Designing a minibinder against a Microbulbifer DarT domain protein

The target was a DarT domain-containing protein from Microbulbifer, and the sequence used may represent one domain of it. The site spanned helices and loops, where aromatic side chains lay among several arginines. The binder was a helical miniprotein of 64 residues. All structures and outcomes described here were computed, not measured, and real binding may differ.

Target sequence: MQAHGISALWYLVHRLHVPSILTHGILSHCQAHERGLVQADISCASVQARRAWRRLPCGSALHGFAPLYLVPRNPMSFALRHRLPELCLVQVAVAVADQPGGYLSDGNAASPRTRFFQGATALAQLPWAVLRARFWCDMIDGRRSRCAEVLVPGRVDAAHIERVLCFDSDTQAALARENRPVIQAHALF

Starting binder: MIKKSDFTKEQQKVLIDLLFLSYYMTSKEFKKVAKKALKKAGLKDVEKYLKNMDELKELLEKIF

Computed backbone of the complex, before any changes:
Amino acid sequence: MQAHGISALWYLVHRLHVPSILTHGILSHCQAHERGLVQADISCASVQARRAWRRLPCGSALHGFAPLYLVPRNPMSFALRHRLPELCLVQVAVAVADQPGGYLSDGNAASPRTRFFQGATALAQLPWAVLRARFWCDMIDGRRSRCAEVLVPGRVDAAHIERVLCFDSDTQAALARENRPVIQAHALF
Amino acid sequence: MIKKSDFTKEQQKVLIDLLFLSYYMTSKEFKKVAKKALKKAGLKDVEKYLKNMDELKELLEKIF
Repeated sequence: MQAHGISALWYLVHRLHVPSILTHGILSHCQAHERGLVQADISCASVQARRAWRRLPCGSALHGFAPLYLVPRNPMSFALRHRLPELCLVQVAVAVADQPGGYLSDGNAASPRTRFFQGATALAQLPWAVLRARFWCDMIDGRRSRCAEVLVPGRVDAAHIERVLCFDSDTQAALARENRPVIQAHALF
Repeated sequence: MIKKSDFTKEQQKVLIDLLFLSYYMTSKEFKKVAKKALKKAGLKDVEKYLKNMDELKELLEKIF
């Protein structure tokens, strides 16, 4: 990851879920719903419906994996741009990309064109030209590829969470007592 | 040279919004949005960059 300029992985979430995430980790869709931890859903219903039908090469459901983005400036972040005061980016250690049973995707996991990779050669399969670009929308398959994901089976352990980025001062104040740094970060977008 | 202090606070907000949009749009899409926004805000010194989207995007990054 770091040799490609990726120093962290990113999870976009409603601020109400941050205390739970800092305690329980970033759960897969399935685990979060089974434990009743979903308070505010920021997902697009049509995207979640497509993800619900996706299977990884091992045959396991996509919703059994916790999704992390390689780059926070991506089409999914843009889709939620008008709700930024309600949102946080959870910063995760890149080491979780190496967890056994995990996958890398070459784009938005909801897309039928997206491929999933595992093992020692997985990093080489990612669209690094798009992921490193400052302006990626004119690139072939740029919007899909910009949403490349790390897929962690079950959950990302809370120990791998480094800090939380928020987008207004009210959110920073609301989370000030949490046991991770909460930084107001306007420039990531 | 064009710099942040050359603009009112309202004009700076328009330019920041355009910088944000420049990352999420194709050059063709961005040109349409930028042309409309720059004309409405009266940003004539920036409007001349509409001829080259790479130059406009680079200018916006440099201002901020």

In the starting model, binder helix 1 presented Phe20, Leu21, Tyr23 and Tyr24 to a target surface that included Arg73, Phe78, Phe135 and Trp136. The following loop and helix 2 met target Cys137, Asp138 and Arg143, while helix 4 reached target Arg134 and Phe135. Each round made substitutions in the working design, meaning the best design so far, and was judged against it.

Round 1 combined S22T in helix 1 with E29V in helix 2, and the variant ranked lower. Binder Glu29 had formed a salt bridge with target Arg143, whereas the uncharged valine made no lasting contact. Binder Ser22 had only grazed target Phe135, and threonine found no steady partner. The binder also adopted a different pose. The lost salt bridge was a plausible cause, though neither substitution was tested alone.

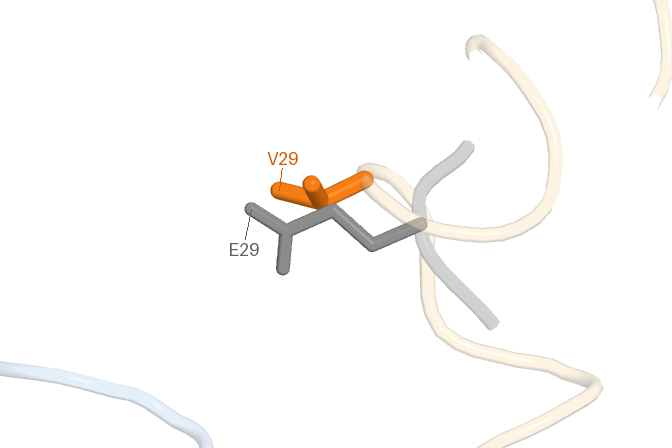
E29V with the old binder laid onto the new pose, the old side chain gray and the new one orange; target residues, blue in close-ups, are too distant to be drawn here. The close-ups each come from a single predicted structure, whose polar contacts are dashed; the text goes by what most predictions agree on, which may be fewer bonds.

Round 2 paired Y23R in helix 1 with L43M in a loop, and was predicted to bind far more weakly. Binder Tyr23 had rested against target Arg73 and Phe135, while Leu43 had no regular contact with the target. The variant could not be placed reliably. Replacing an aromatic ring with a positive charge beside a target arginine seemed the likelier problem.

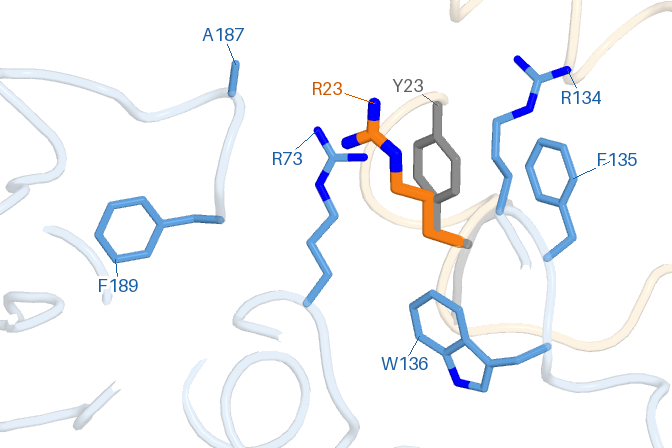
Y23R, shown with target residues including Arg73, Phe135 and Trp136.

In round 3, T26K alone proved far inferior by the score. Binder Thr26, in the loop after helix 1, had sat against target Cys137, and with lysine there the complex had no dependable arrangement. A compact side chain may have suited this spot better than a long, charged one.

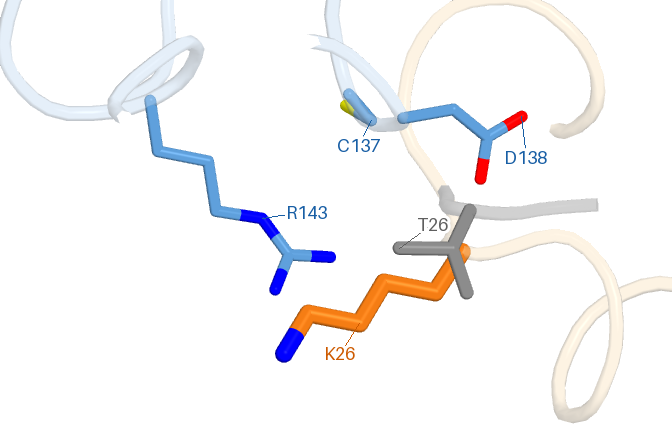
T26K laid onto the earlier design's pose, with target Cys137, Asp138 and Arg143.

Round 4 introduced Y24I and E29F, which together ranked far lower. Binder Tyr24 had contacted target Arg73, Asn74, Phe78 and Trp136, and its backbone had hydrogen-bonded to target Arg143, the salt-bridge partner of Glu29. No trustworthy pose emerged for the variant. Isoleucine lacks tyrosine's broad ring and phenylalanine lacks glutamate's charge, so either change could have been costly.

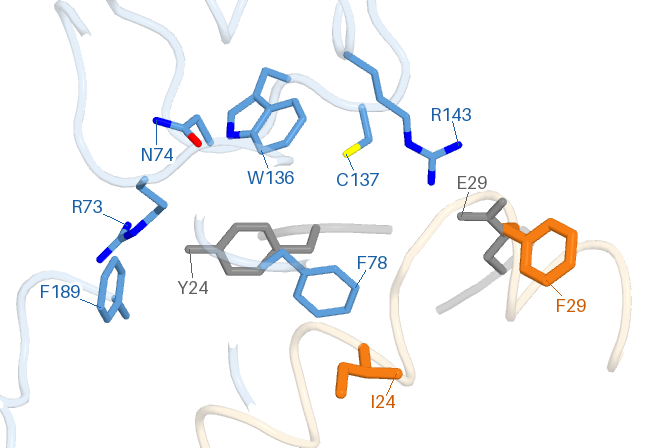
Y24I and E29F laid onto the earlier design's pose, with target residues including Arg73, Phe78, Trp136 and Arg143.

Round 5 made the single substitution E61F in helix 4, and the result was predicted to bind more tightly. Binder Glu61 had formed a salt bridge with target Arg134 and touched target Phe135. Phenylalanine gave up both interactions and lay against Arg134 instead. An aromatic ring can pack along an arginine's chain or its flat charged group, which may have been worth more here than the ion pair. E61F was carried forward into the working design.

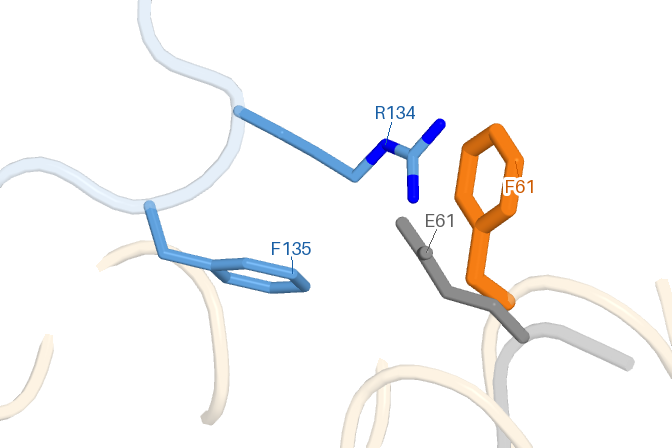
E61F beside target Arg134 and Phe135.

Round 6 tried S27R in helix 2 with K57F in helix 4, and the pair was inferior by the score. Binder Ser27 had hydrogen-bonded to target Asp138 through both backbone and side chain. Arginine kept only the backbone bond and leaned on target Phe135. Binder Phe57 retained lysine's contact with Phe135 and added target Arg134. The pose shifted, giving binder Leu19 and Ser22 hydrogen bonds to Arg134, but separating Phe20 from target Arg81 and Leu84, and Tyr23 from Phe135. The new contacts apparently did not repay the lost ones.

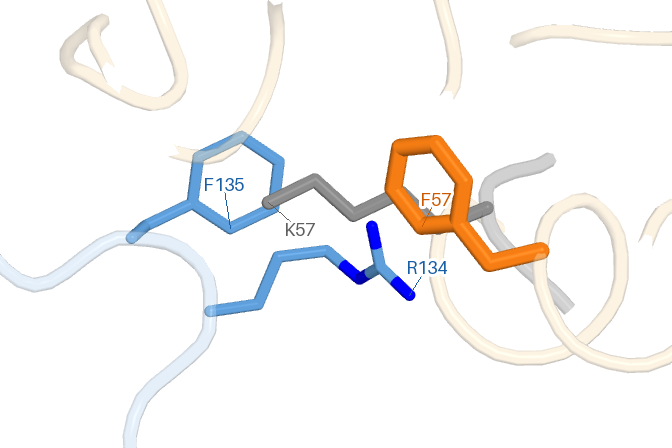
K57F with target Arg134 and Phe135, the old binder laid onto the new pose.

With Y24E and K57L, round 7 ranked lower. In the working design, binder Tyr24 touched target Arg73, Asn74, Pro75, Ser77, Phe78 and Trp136, with hydrogen bonds from its backbone to target Arg143 and from its side chain to the backbone of target Phe189. Glutamate retained only the Phe78 contact. Binder Leu57 met target Arg134 and Phe135, but the binder moved, Tyr23 changed partners and Glu29 lost its salt bridge. Removing such a well-surrounded ring was the more likely cause.

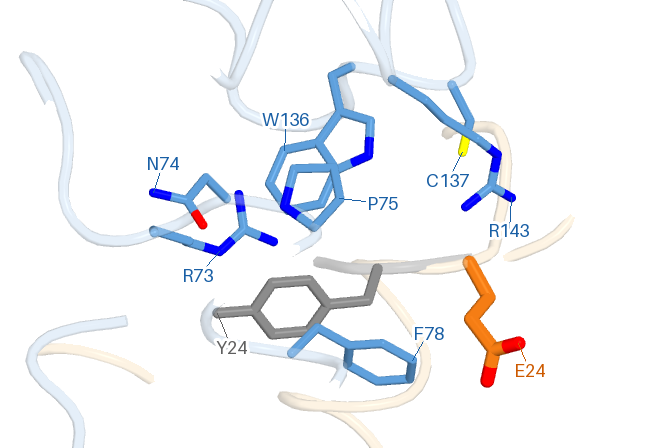
Y24E among target residues including Arg73, Asn74, Pro75, Phe78 and Trp136.

Round 8 brought in S27N and I63E, and this variant was superior by the score. Binder Asn27 kept the backbone hydrogen bond to target Asp138 and packed against that residue in place of serine's side-chain bond. Position 63, in helix 4, had no steady target contact before or after. Elsewhere, binder Thr26 gained contact with Asp138, and binder Glu58 with target Arg134 and Phe135. A closer fit along this target loop may have explained the gain, but neither substitution could be credited alone. Both joined E61F in the working design.

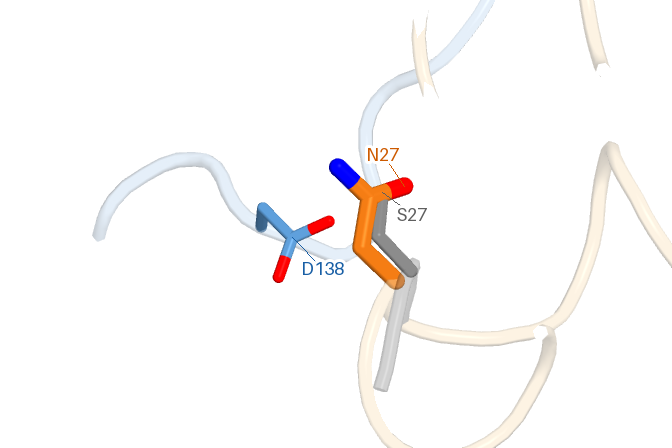
S27N next to target Asp138.

Round 9 changed helix 4 with E58F and F61I, and was predicted to bind much more weakly. Binder Phe58 still lay against target Arg134 and Phe135, but could not form the salt bridge that Glu58 had made with Arg134. Binder Ile61 touched Phe135 rather than Arg134, and Tyr24 lost contact with target Pro75. Arg134 had thus lost both its charge partner and the ring at position 61, which plausibly accounted for the drop.

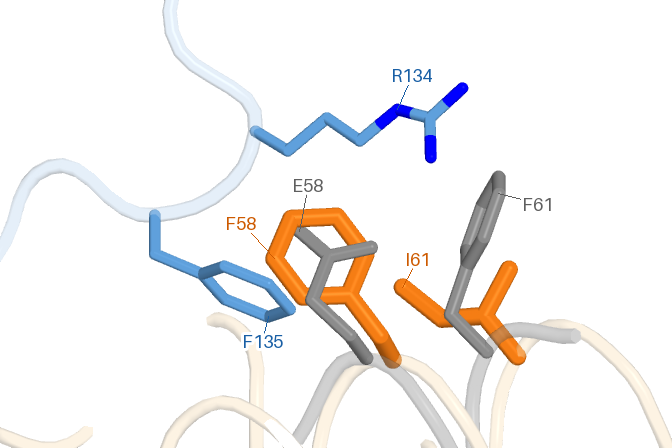
E58F and F61I with target Arg134 and Phe135.

In round 10, Y23R and the reversion F61E ranked far lower. Binder Tyr23 had contacted target Arg73, Phe135 and Trp136, whereas arginine kept only Arg73, bringing two positive charges close together. Binder Glu61 touched target Arg134 and Phe135 without recovering its original salt bridge. Packing was also lost between binder Tyr24 and target Pro75, and between binder Glu58 and Arg134. Repulsion at position 23 would fit round 2 as well, although undoing E61F probably contributed.

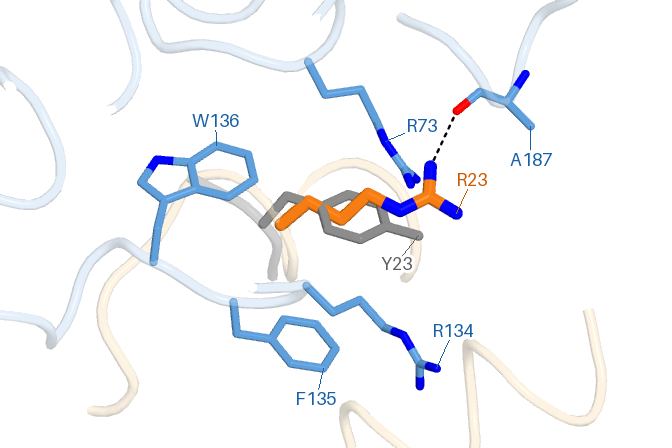
Y23R with target Arg73, Arg134, Phe135, Trp136 and Ala187.

Round 11 tested E58Q by itself, and it was far inferior by the score. Binder Glu58 had packed against target Arg134 and Phe135 and paired its charge with the arginine. The glutamine variant had no reliable placement on the target. Because glutamine is nearly the same size as glutamate but neutral, the result suggested that the negative charge mattered, in agreement with round 9.

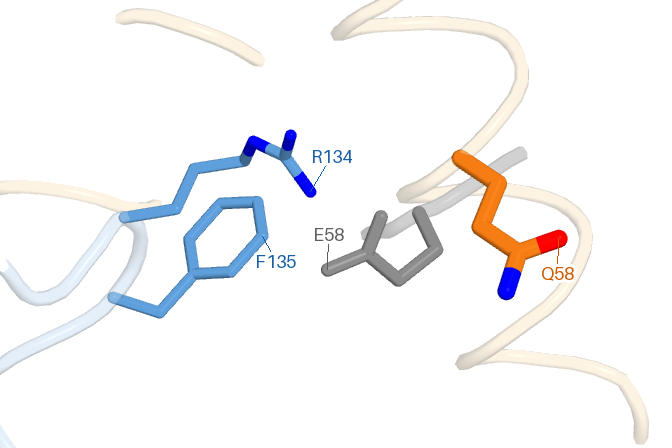
E58Q laid onto the earlier design's pose, with target Arg134 and Phe135.

Round 12 reversed a charge in helix 4 with E55K and ranked about the same, so the working design was retained. Neither side chain made sustained contact with the target. Binder Tyr24 lost its contact with target Pro75 here too, which suggested that this loss alone had not caused the large drops in rounds 9 and 10.

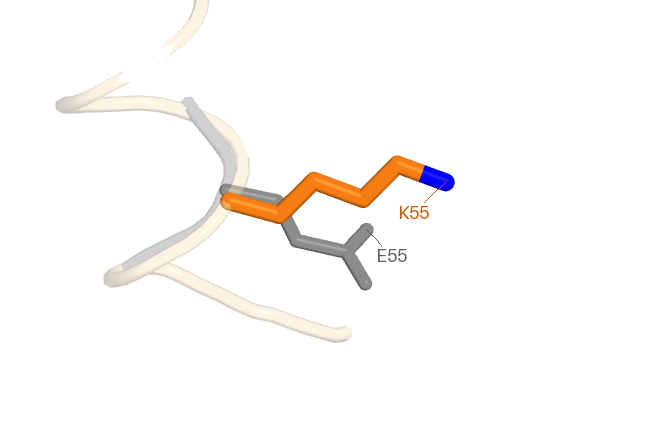
E55K, with no target residue near enough to be drawn.

The neighbouring substitutions T26N and N27Y made up round 13, and the variant was predicted to bind far more weakly. Binder Thr26 had fitted against target Cys137 and Asp138, and binder Asn27 had both touched and hydrogen-bonded to Asp138. The new pose was too uncertain for contacts to be read. Losing threonine's branched shape, adding a bulky ring beside it, or both might have spoiled the fit.

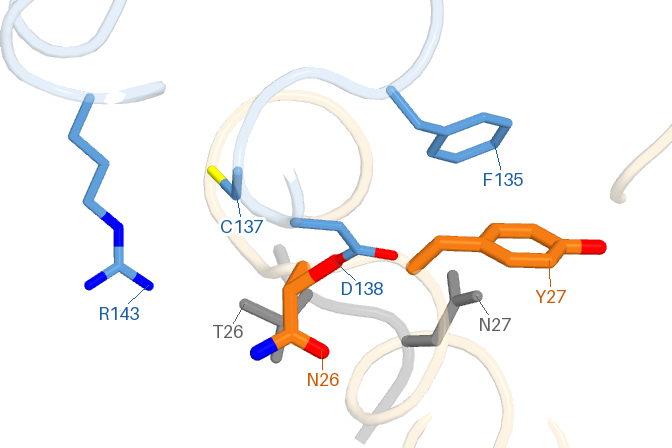
T26N and N27Y with target Phe135, Cys137, Asp138 and Arg143.

Round 14 combined T26E with E29D and ranked much lower. Again the binder could not be positioned with confidence. Glutamate at 26 would have put a longer, negative side chain near target Asp138, while aspartate at 29 kept its charge but may have been too short to reach target Arg143. The two effects could not be separated.

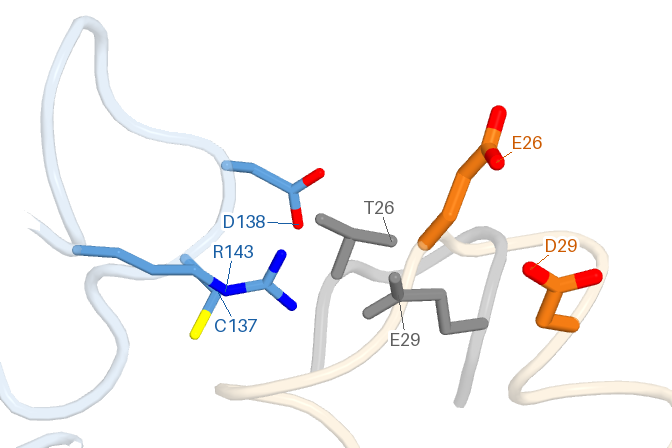
T26E and E29D laid onto the earlier design's pose, with target Cys137, Asp138 and Arg143.

In round 15, M25I and E29W gave a design far inferior by the score. Binder Met25, in the loop after helix 1, had brushed target Phe78, Cys137 and Arg143, and isoleucine only skimmed Cys137. Binder Trp29 lost the salt bridge to Arg143 and found no stable contact in its place. As the pose shifted, binder Phe20, Tyr23 and Tyr24 parted from target Leu84, Trp136 and Pro75, respectively. As in round 1, the salt bridge appeared to help hold the binder in position.

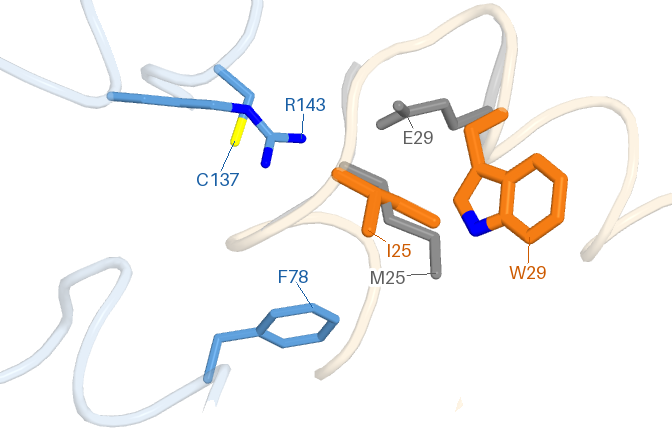
M25I and E29W with target Phe78, Cys137 and Arg143.

Round 16 paired F20W in helix 1 with L56F in helix 4, and the variant ranked higher. Binder Phe20 had packed against target Phe78, Arg81, Leu84 and Phe189. Tryptophan kept the first three, added target Ser77 and hydrogen-bonded to the backbone of Phe189. Its larger ring carries an NH donor that phenylalanine lacks, a reasonable explanation for the gain. Position 56 had no steady target contact in either form, though an indirect effect could not be excluded. Both substitutions entered the working design.

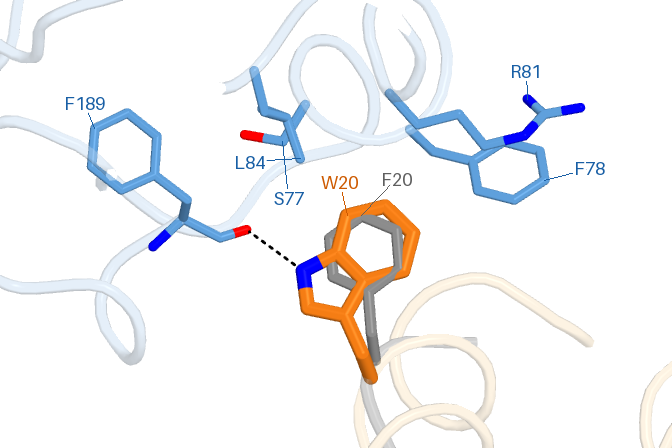
F20W with target Ser77, Phe78, Arg81, Leu84 and Phe189.

Round 17 tried Y24E with K57M, and the design was predicted to bind much more weakly. Binder Glu24 formed a salt bridge with target Arg143, but of tyrosine's wide packing surface it kept only target Phe78. Binder Met57 added target Arg134 to the existing Phe135 contact. The binder shifted, gaining contacts such as Trp20 with target Leu188, while Tyr23, Met25 and Thr26 lost target Phe135, Phe78 and Cys137, respectively. Taken with round 7, this suggested that glutamate could not replace the ring, even when it found a charge partner.

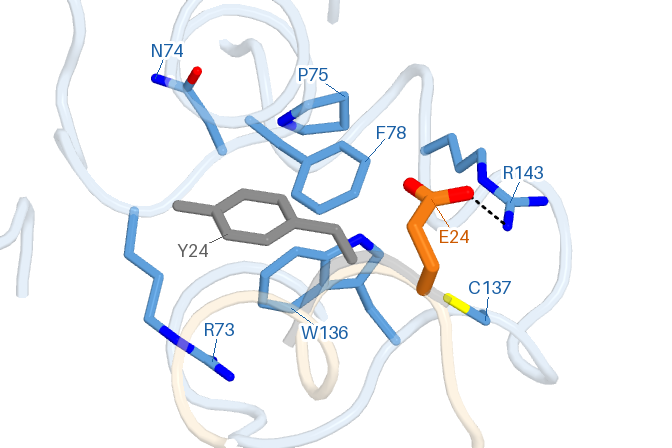
Y24E with target residues including Arg73, Phe78, Trp136 and Arg143.

Round 18 introduced M25F and N27L, which ranked lower. Binder Phe25 rested on target Phe78, as Met25 did in the working design, and binder Leu27 preserved asparagine's packing and backbone hydrogen bond with target Asp138. These local contacts did not explain the result. Elsewhere, binder Tyr24 lost target Asn74 and binder Glu58 lost target Phe135, perhaps reflecting a poorer overall fit.

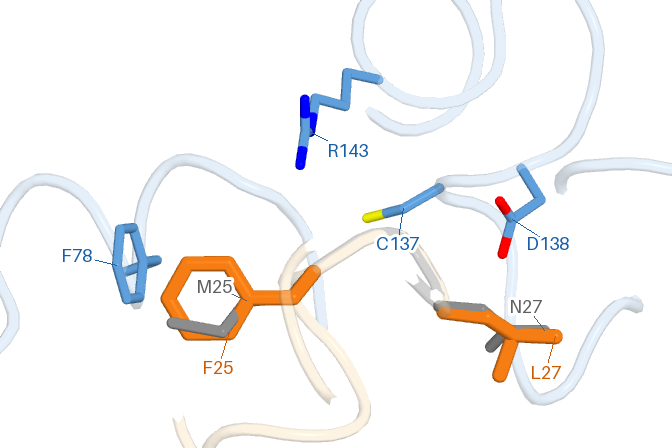
M25F and N27L with target Phe78, Cys137, Asp138 and Arg143.

The best design overall was the one from round 16, carrying F20W, S27N, L56F, E61F and I63E. It ranked far higher than the starting binder, and its interface was predicted with confidence.

Final binder: MIKKSDFTKEQQKVLIDLLWLSYYMTNKEFKKVAKKALKKAGLKDVEKYLKNMDEFKELLFKEF

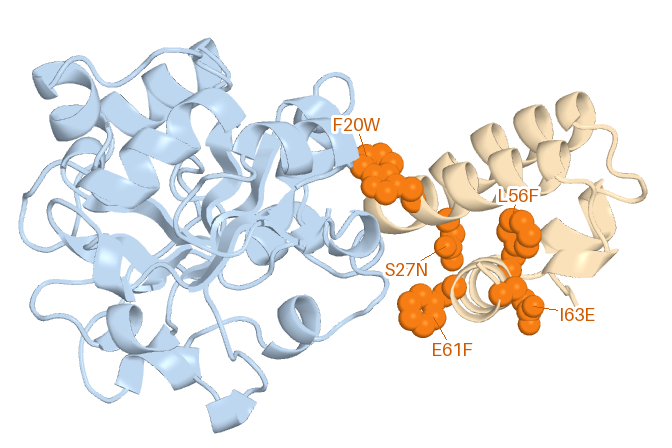
The whole final complex, with the target pale blue, the binder pale orange and the side chains that differ from the start as orange spheres.

The predictions favored a binder with large aromatic side chains along helix 1. Trp20 covered target Phe78, Arg81 and Leu84, Tyr23 met target Arg73, Phe135 and Trp136, and Tyr24 packed broadly around target Phe78 and Trp136. The rings at 20 and 24 also offered hydrogen bonds to the backbone of target Phe189. Beside target Cys137 and Asp138, the preferred binder residues were compact and polar, Thr26 and Asn27, with Met25 close by on target Phe78. Two binder glutamates supplied salt bridges, Glu29 to target Arg143 and Glu58 to target Arg134, while binder Phe61 packed against that same Arg134 and binder Lys57 against target Phe135.

The evidence was most direct for binder positions 26, 58 and 61, which were changed singly, and the other interface preferences rested on paired substitutions. The predictions argued against a positive charge at 23, loss of the ring at 24, replacement of Thr26, and removal of either bridging glutamate. Hydrophobic replacements at 25, 27 and 57 appeared only in lower-ranked pairs, so the predictions gave no support to adding nonpolar surface indiscriminately.